Designing a minibinder for a Pseudomonas DUF1851 domain-containing protein

Target sequence: MDVIQAIRESWGWVGIDPIEVVGFTGFGNLMIKDGQARYWRLCPETLSCEMIAQTREALDEISKDQAFLRGWYLQPMAEQAEKMLGPLAPGEVYHFVISPVLGGEYDMSNVRCINHVEQIRFCGDLALQIRDLPDGATVRLRVVD

Starting binder sequence: SKEKIRLEFEATTGDETLSMYVELERTDDPDEYNVRLVLEIERPDGTRDEFTSDYTVRDRREQ

All structures and binding effects described here are predicted by computation rather than measured in a laboratory.

1. What do p.Ser53Ala and p.Asp54Asn do to the starting binder? Predicted binding is about the same. On the binder's fourth strand, Ala53 rests against target Phe122 as serine did, so the hydroxyl seems dispensable. Neither residue at position 54 keeps steady contact with the target. The starting design remains the current lead.

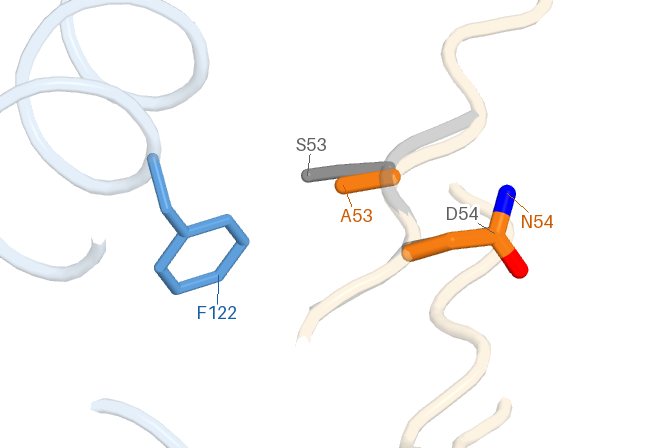
The p.Ser53Ala and p.Asp54Asn sites with target Phe122, showing old side chains in gray, new ones in orange and target residues in blue. Each close-up shows one of several predicted models, with close polar atoms joined by dashes; the description keeps to bonds found in a majority of the models.

2. How does the binder respond to p.Glu10Tyr with p.Leu37Asn? The pair is expected to enhance affinity. On the first strand, Glu10's backbone hydrogen bond to target Arg140 gives way to Tyr10 grazing target Thr138. On the third, Asn37 meets target Phe122 as leucine did. Binder Ala11 and Leu39 gain contacts with target Leu133 and Gln129, but others are lost, leaving no clear explanation. Both mutations are carried into the new current lead.

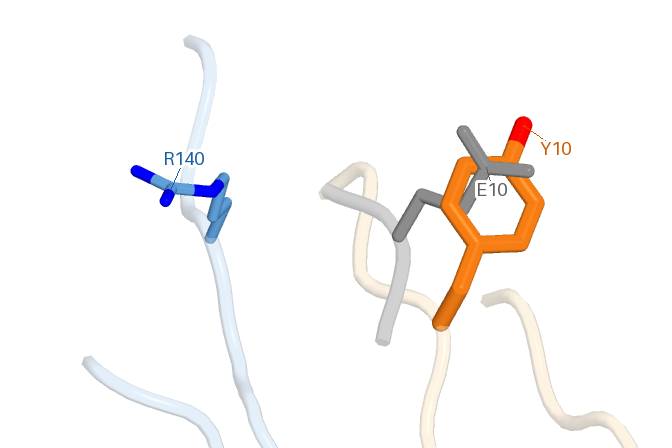
The p.Glu10Tyr site with target Arg140.

3. What happens with p.Met20Arg and p.Asn37Phe? The modelled interaction gets weaker than in the current lead. Phe37 extends its reach from target Phe122 to Leu102 and Leu126, while second-strand position 20 trades target Leu126 for Leu102. Placing arginine's charge among these hydrophobic residues may cost more than the ring gains, though neither mutation is tested alone.

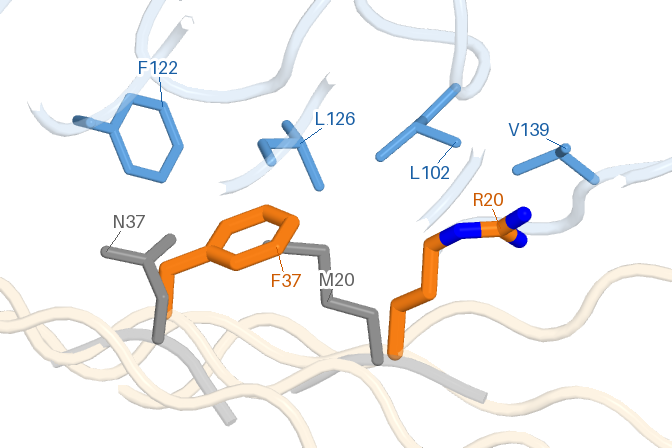
The p.Asn37Phe and p.Met20Arg sites with target Leu102, Phe122, Leu126 and Val139.

4. Where do p.Arg6Ile and p.Asp59Arg lead? They are strongly disfavored by the calculation, which finds no reliable placement for the binder. In the current lead, first-strand Arg6 lies against target Val144, and Asp59, in the binder's terminal loop, forms a salt bridge with target Arg112. Reversing that charge could turn attraction into repulsion, although position 6 may contribute too.

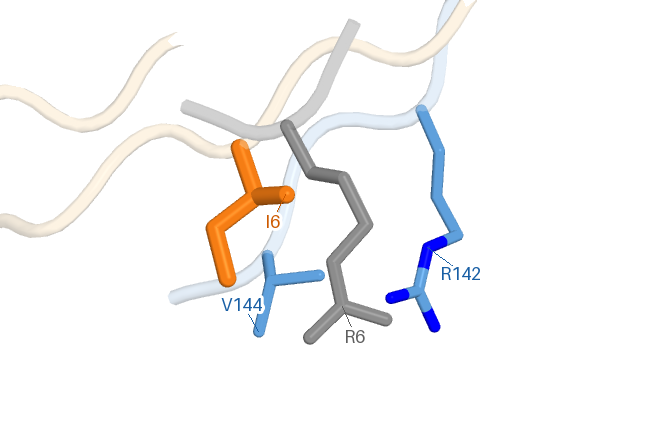
The p.Arg6Ile site with target Arg142 and Val144.

5. What is the effect of p.Phe51Tyr and p.Arg58Tyr on the fourth strand? Computed affinity hardly moves, and the current lead stays. Tyr51 keeps phenylalanine's contacts with target Asp125 and Gln129 but loses Leu126. Tyr58 leans on target Cys113 and preserves the backbone hydrogen bond to it, a bond that does not need an arginine side chain.

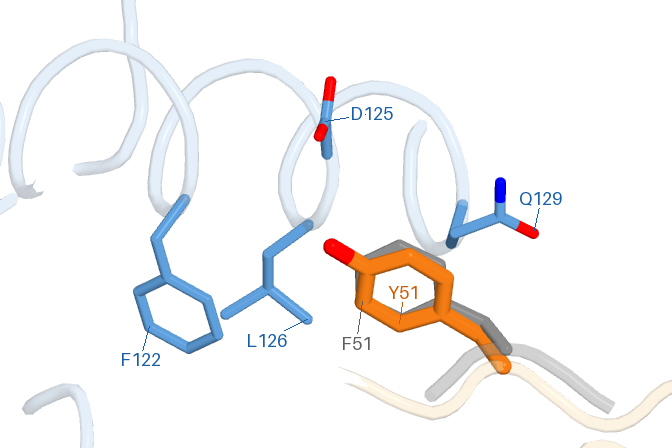
The p.Phe51Tyr site with target Phe122, Asp125, Leu126 and Gln129.

6. How do p.Phe9Trp and p.Val35Met fare? Predicted binding is much weaker. First-strand Trp9 adds target Ile98 and Leu141 to phenylalanine's partners, Leu102 and Val139, and third-strand Met35 presses on target Val97, which valine only brushed. Yet binder Leu7, Ala11 and Ser53 lose contacts. The extra bulk may disturb the surrounding fit, so touching more residues need not help.

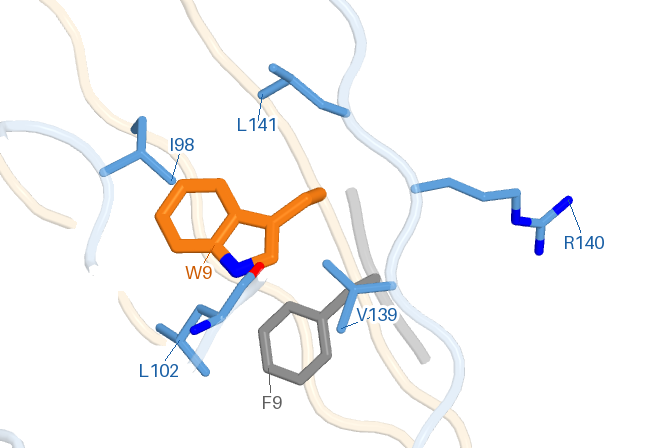
The p.Phe9Trp site with target Ile98, Leu102, Val139, Arg140 and Leu141.

7. What follows from p.Ala11Pro and p.Leu24Arg? These mutations are expected to reduce affinity sharply. Ala11 sits against target Leu133, whereas Pro11 only skims target Pro134 and Thr138. Proline also lacks a backbone NH and may distort the first strand. On the second strand, Arg24 replaces a lightly touching leucine and brings positive charge near target Arg112. Either change could be responsible.

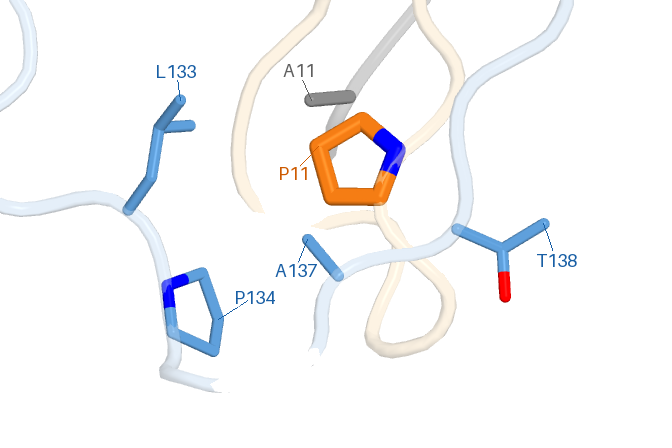
The p.Ala11Pro site with target Leu133, Pro134, Ala137 and Thr138.

8. What does the calculation make of p.Val35Phe with p.Arg61Val? The combination is computed to be highly unfavorable, with no dependable bound arrangement. Loop residue Arg61 normally lies along target Met84 and Leu85 and hydrogen-bonds to the backbone of target Met108 and Val111. Valine has neither the reach nor the polar tip for this. Phe35 might also crowd target Val97.

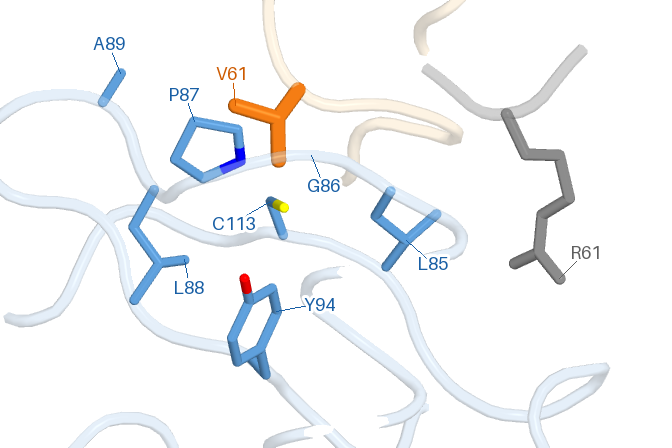
The p.Arg61Val mutant laid onto the current lead's pose, near target Leu85, Gly86, Pro87 and Cys113.

9. What about p.Arg60His and p.Arg61Lys in the terminal loop? Predicted binding weakens. His60 gives up arginine's salt bridge to target Glu92 and just touches target Leu85. Lys61 contacts target Leu85 and Gly86 but lacks arginine's hydrogen bonds to target Met108 and Val111. Binder Asp59 loses its salt bridge too. Keeping a positive charge at 61 seems insufficient to preserve this network.

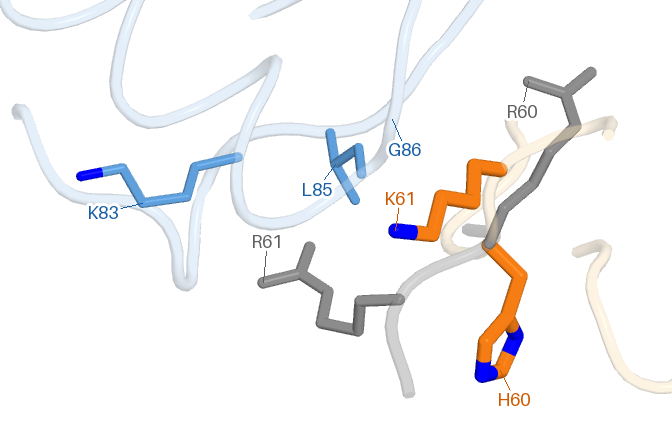
The p.Arg61Lys and p.Arg60His sites with target Lys83, Leu85 and Gly86, the old binder laid onto the new pose.

10. How do p.Asn37Met and p.Ser53Tyr compare with the current lead? The modelled interaction is essentially unchanged, so neither is kept. Both residues still meet target Phe122. Met37 adds target Leu126, and Tyr53 hydrogen-bonds to target Asp125. Binder Phe51 loses its own contact with that aspartate and Ala11 leaves target Leu133, so gains and losses may cancel.

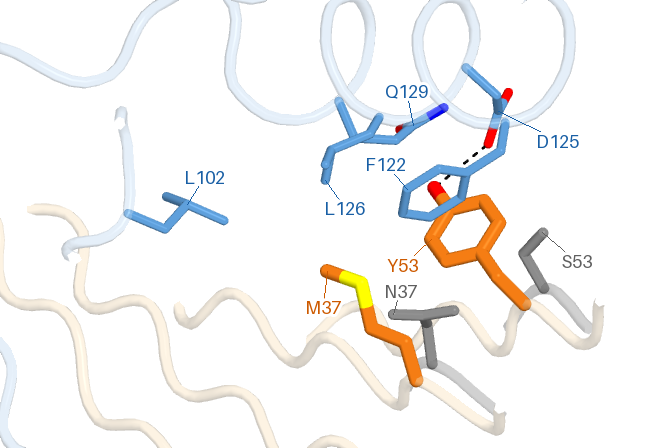
The p.Ser53Tyr and p.Asn37Met sites with target Leu102, Phe122, Asp125, Leu126 and Gln129.

11. What results from p.Ser53Ala together with p.Asp59Ser? This mutant is disfavored by the calculation. Ala53 retains target Phe122, but neutral Ser59 cannot form the salt bridge with target Arg112. Nearby, binder Arg60 loses its bridge to target Glu92, and Arg61 loses part of its hold. Since Ala53 was tolerated in the first mutant, the missing aspartate is the likelier cause.

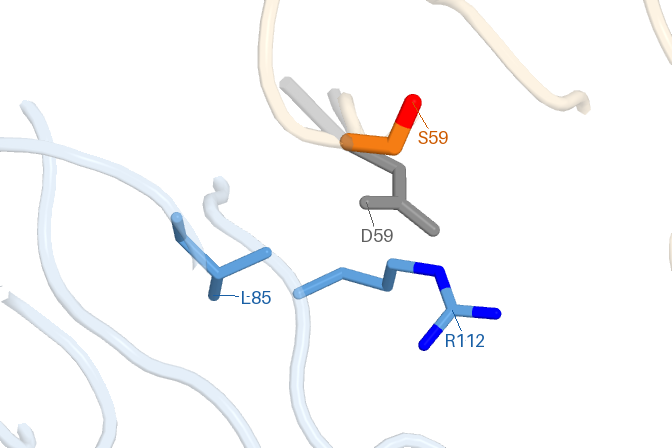
The p.Asp59Ser site with target Leu85 and Arg112.

12. What changes with p.Glu16Thr and p.Leu18Tyr on the second strand? Predicted binding is stronger. Position 16 has no steady target contact before or after, and Tyr18 touches the same target residues as leucine, Ile130 and Leu133. The broad ring may cover this hydrophobic patch better, but the contacts do not establish which mutation helps. This mutant becomes the current lead.

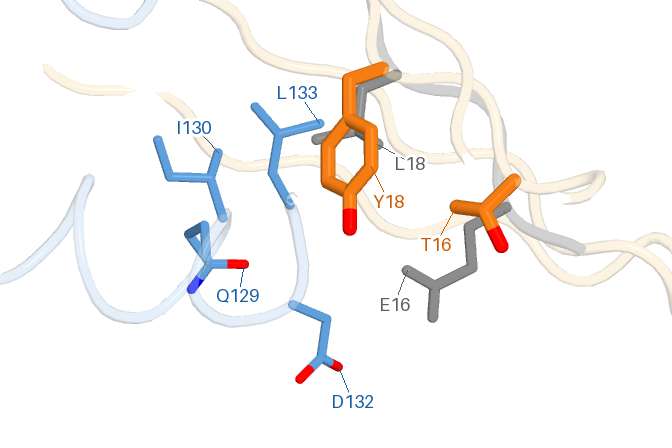
The p.Leu18Tyr and p.Glu16Thr sites with target Gln129, Ile130, Asp132 and Leu133.

13. How does the current lead take p.Val57Pro and p.Arg61Phe? The modelled interaction gets far weaker, and the binder's position becomes uncertain. Fourth-strand Val57 had rested on target Arg112 and Ile114, and proline may bend the strand beside binder Arg58's backbone bond to target Cys113. Phenylalanine, meanwhile, cannot supply Arg61's side-chain hydrogen bonds.

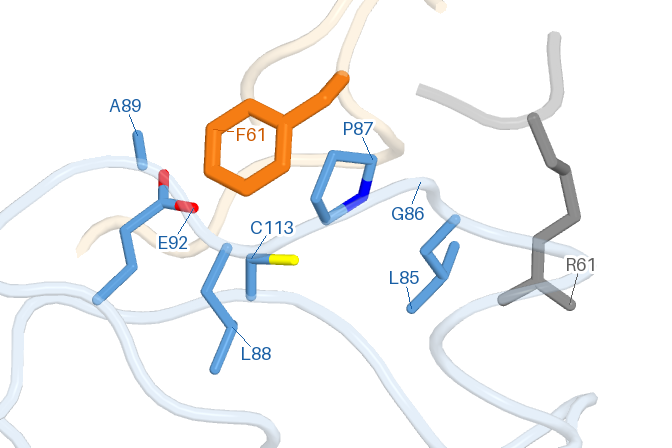
The p.Arg61Phe mutant laid onto the current lead's pose, near target Leu85, Gly86, Glu92 and Cys113.

14. What do p.Ala11Leu and p.Thr13Ala bring to the first strand? The calculation shows no clear preference, and the current lead stands. Leu11 settles against target Leu133 and Val139, which alanine only grazes in this design. Ala13 keeps target Pro134 but loses threonine's contact with Leu133. One hydrophobic contact may simply replace another.

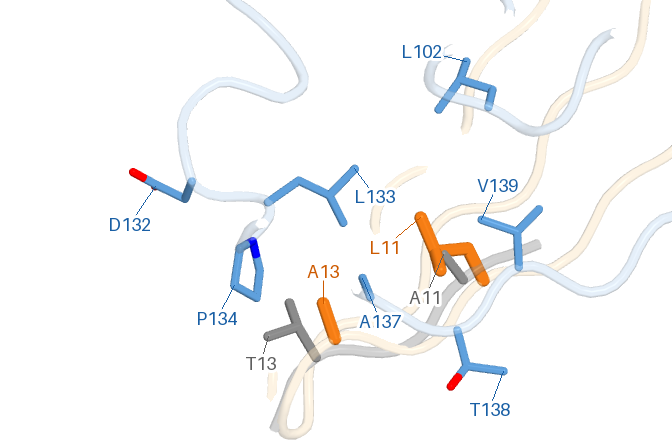
The p.Ala11Leu and p.Thr13Ala sites with target Leu133, Pro134, Thr138 and Val139.

15. What comes of p.Thr12Leu and p.Ser53Gly? Expected affinity stays roughly level, and neither mutation is carried forward. First-strand Leu12, like threonine, makes only glancing contact with target Thr138. Gly53 nearly loses touch with target Phe122, suggesting that the side chain at this position contributes little.

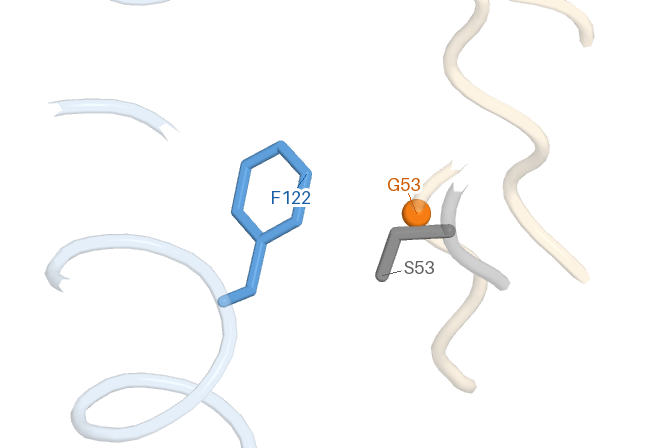
The p.Ser53Gly site with target Phe122.

16. How does the terminal loop behave with p.Arg60Leu and p.Arg61Tyr? The pair is computed to be unfavorable. Leu60 exchanges the salt bridge to target Glu92 for contact with target Leu85. Of Arg61's partners, Tyr61 keeps only target Met84. Although a positive charge near target Arg112 is removed, that apparently does not repay the lost polar bonds.

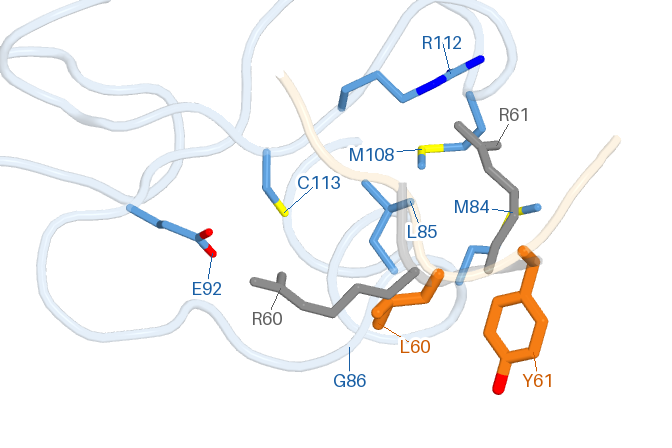
The p.Arg61Tyr and p.Arg60Leu sites with target Met84, Leu85, Glu92, Met108 and Arg112.

17. What happens with p.Arg6Asn and p.Tyr55Lys? Predicted binding is far weaker, and no convincing complex emerges. Arg6 had lain against target Val144, with a backbone hydrogen bond to it. Fourth-strand Tyr55 had hydrogen-bonded to target His95 while nestling among His95, Ile114 and Phe122. A flexible, charged lysine is probably a poor substitute for that ring, though position 6 may share the blame.

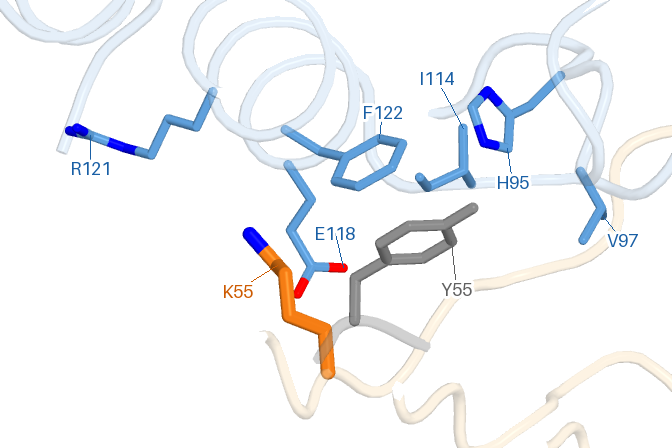
The p.Tyr55Lys mutant laid onto the current lead's pose, near target His95, Ile114, Glu118 and Phe122.

The best design overall is mutant 12, which carries p.Glu10Tyr, p.Glu16Thr, p.Leu18Tyr and p.Leu37Asn. It has a confidently modelled interface and stronger predicted binding than the start.

Final binder sequence: SKEKIRLEFYATTGDTTYSMYVELERTDDPDEYNVRNVLEIERPDGTRDEFTSDYTVRDRREQ

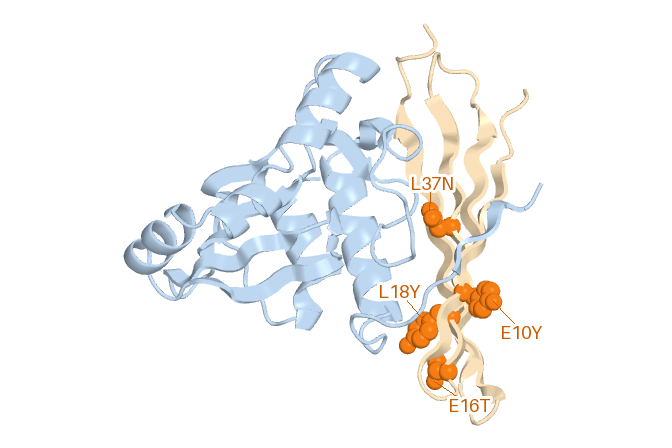
The final complex, with the target in pale blue, the binder in pale orange and side chains that differ from the start as orange spheres.

The predictions favor a binder whose strands pair with the target's backbone: in the final design, Arg6, Glu8 and Tyr10 bond to target Val144, Arg142 and Arg140, and Arg58 to target Cys113. Between these edges, they favor hydrophobic or aromatic side chains: Phe9 on target Leu102 and Val139, Tyr18 on target Ile130 and Leu133, Met20 on target Phe122 and Leu126, and Tyr55 by target His95 and Ile114. In the terminal loop, they favor Asp59 opposite target Arg112, Arg60 opposite target Glu92, and Arg61 reaching the backbone of target Met108 and Val111. Binder position 53 tolerates both small and large residues.

Because the mutations come in pairs, individual blame remains an inference. With that caution, the predictions disfavor proline in the contacting strands, added bulk at binder positions 9 and 35, new positive charge on the hydrophobic face or at binder positions 24 and 59, and replacement of binder Arg6 or the loop's three charged contact residues.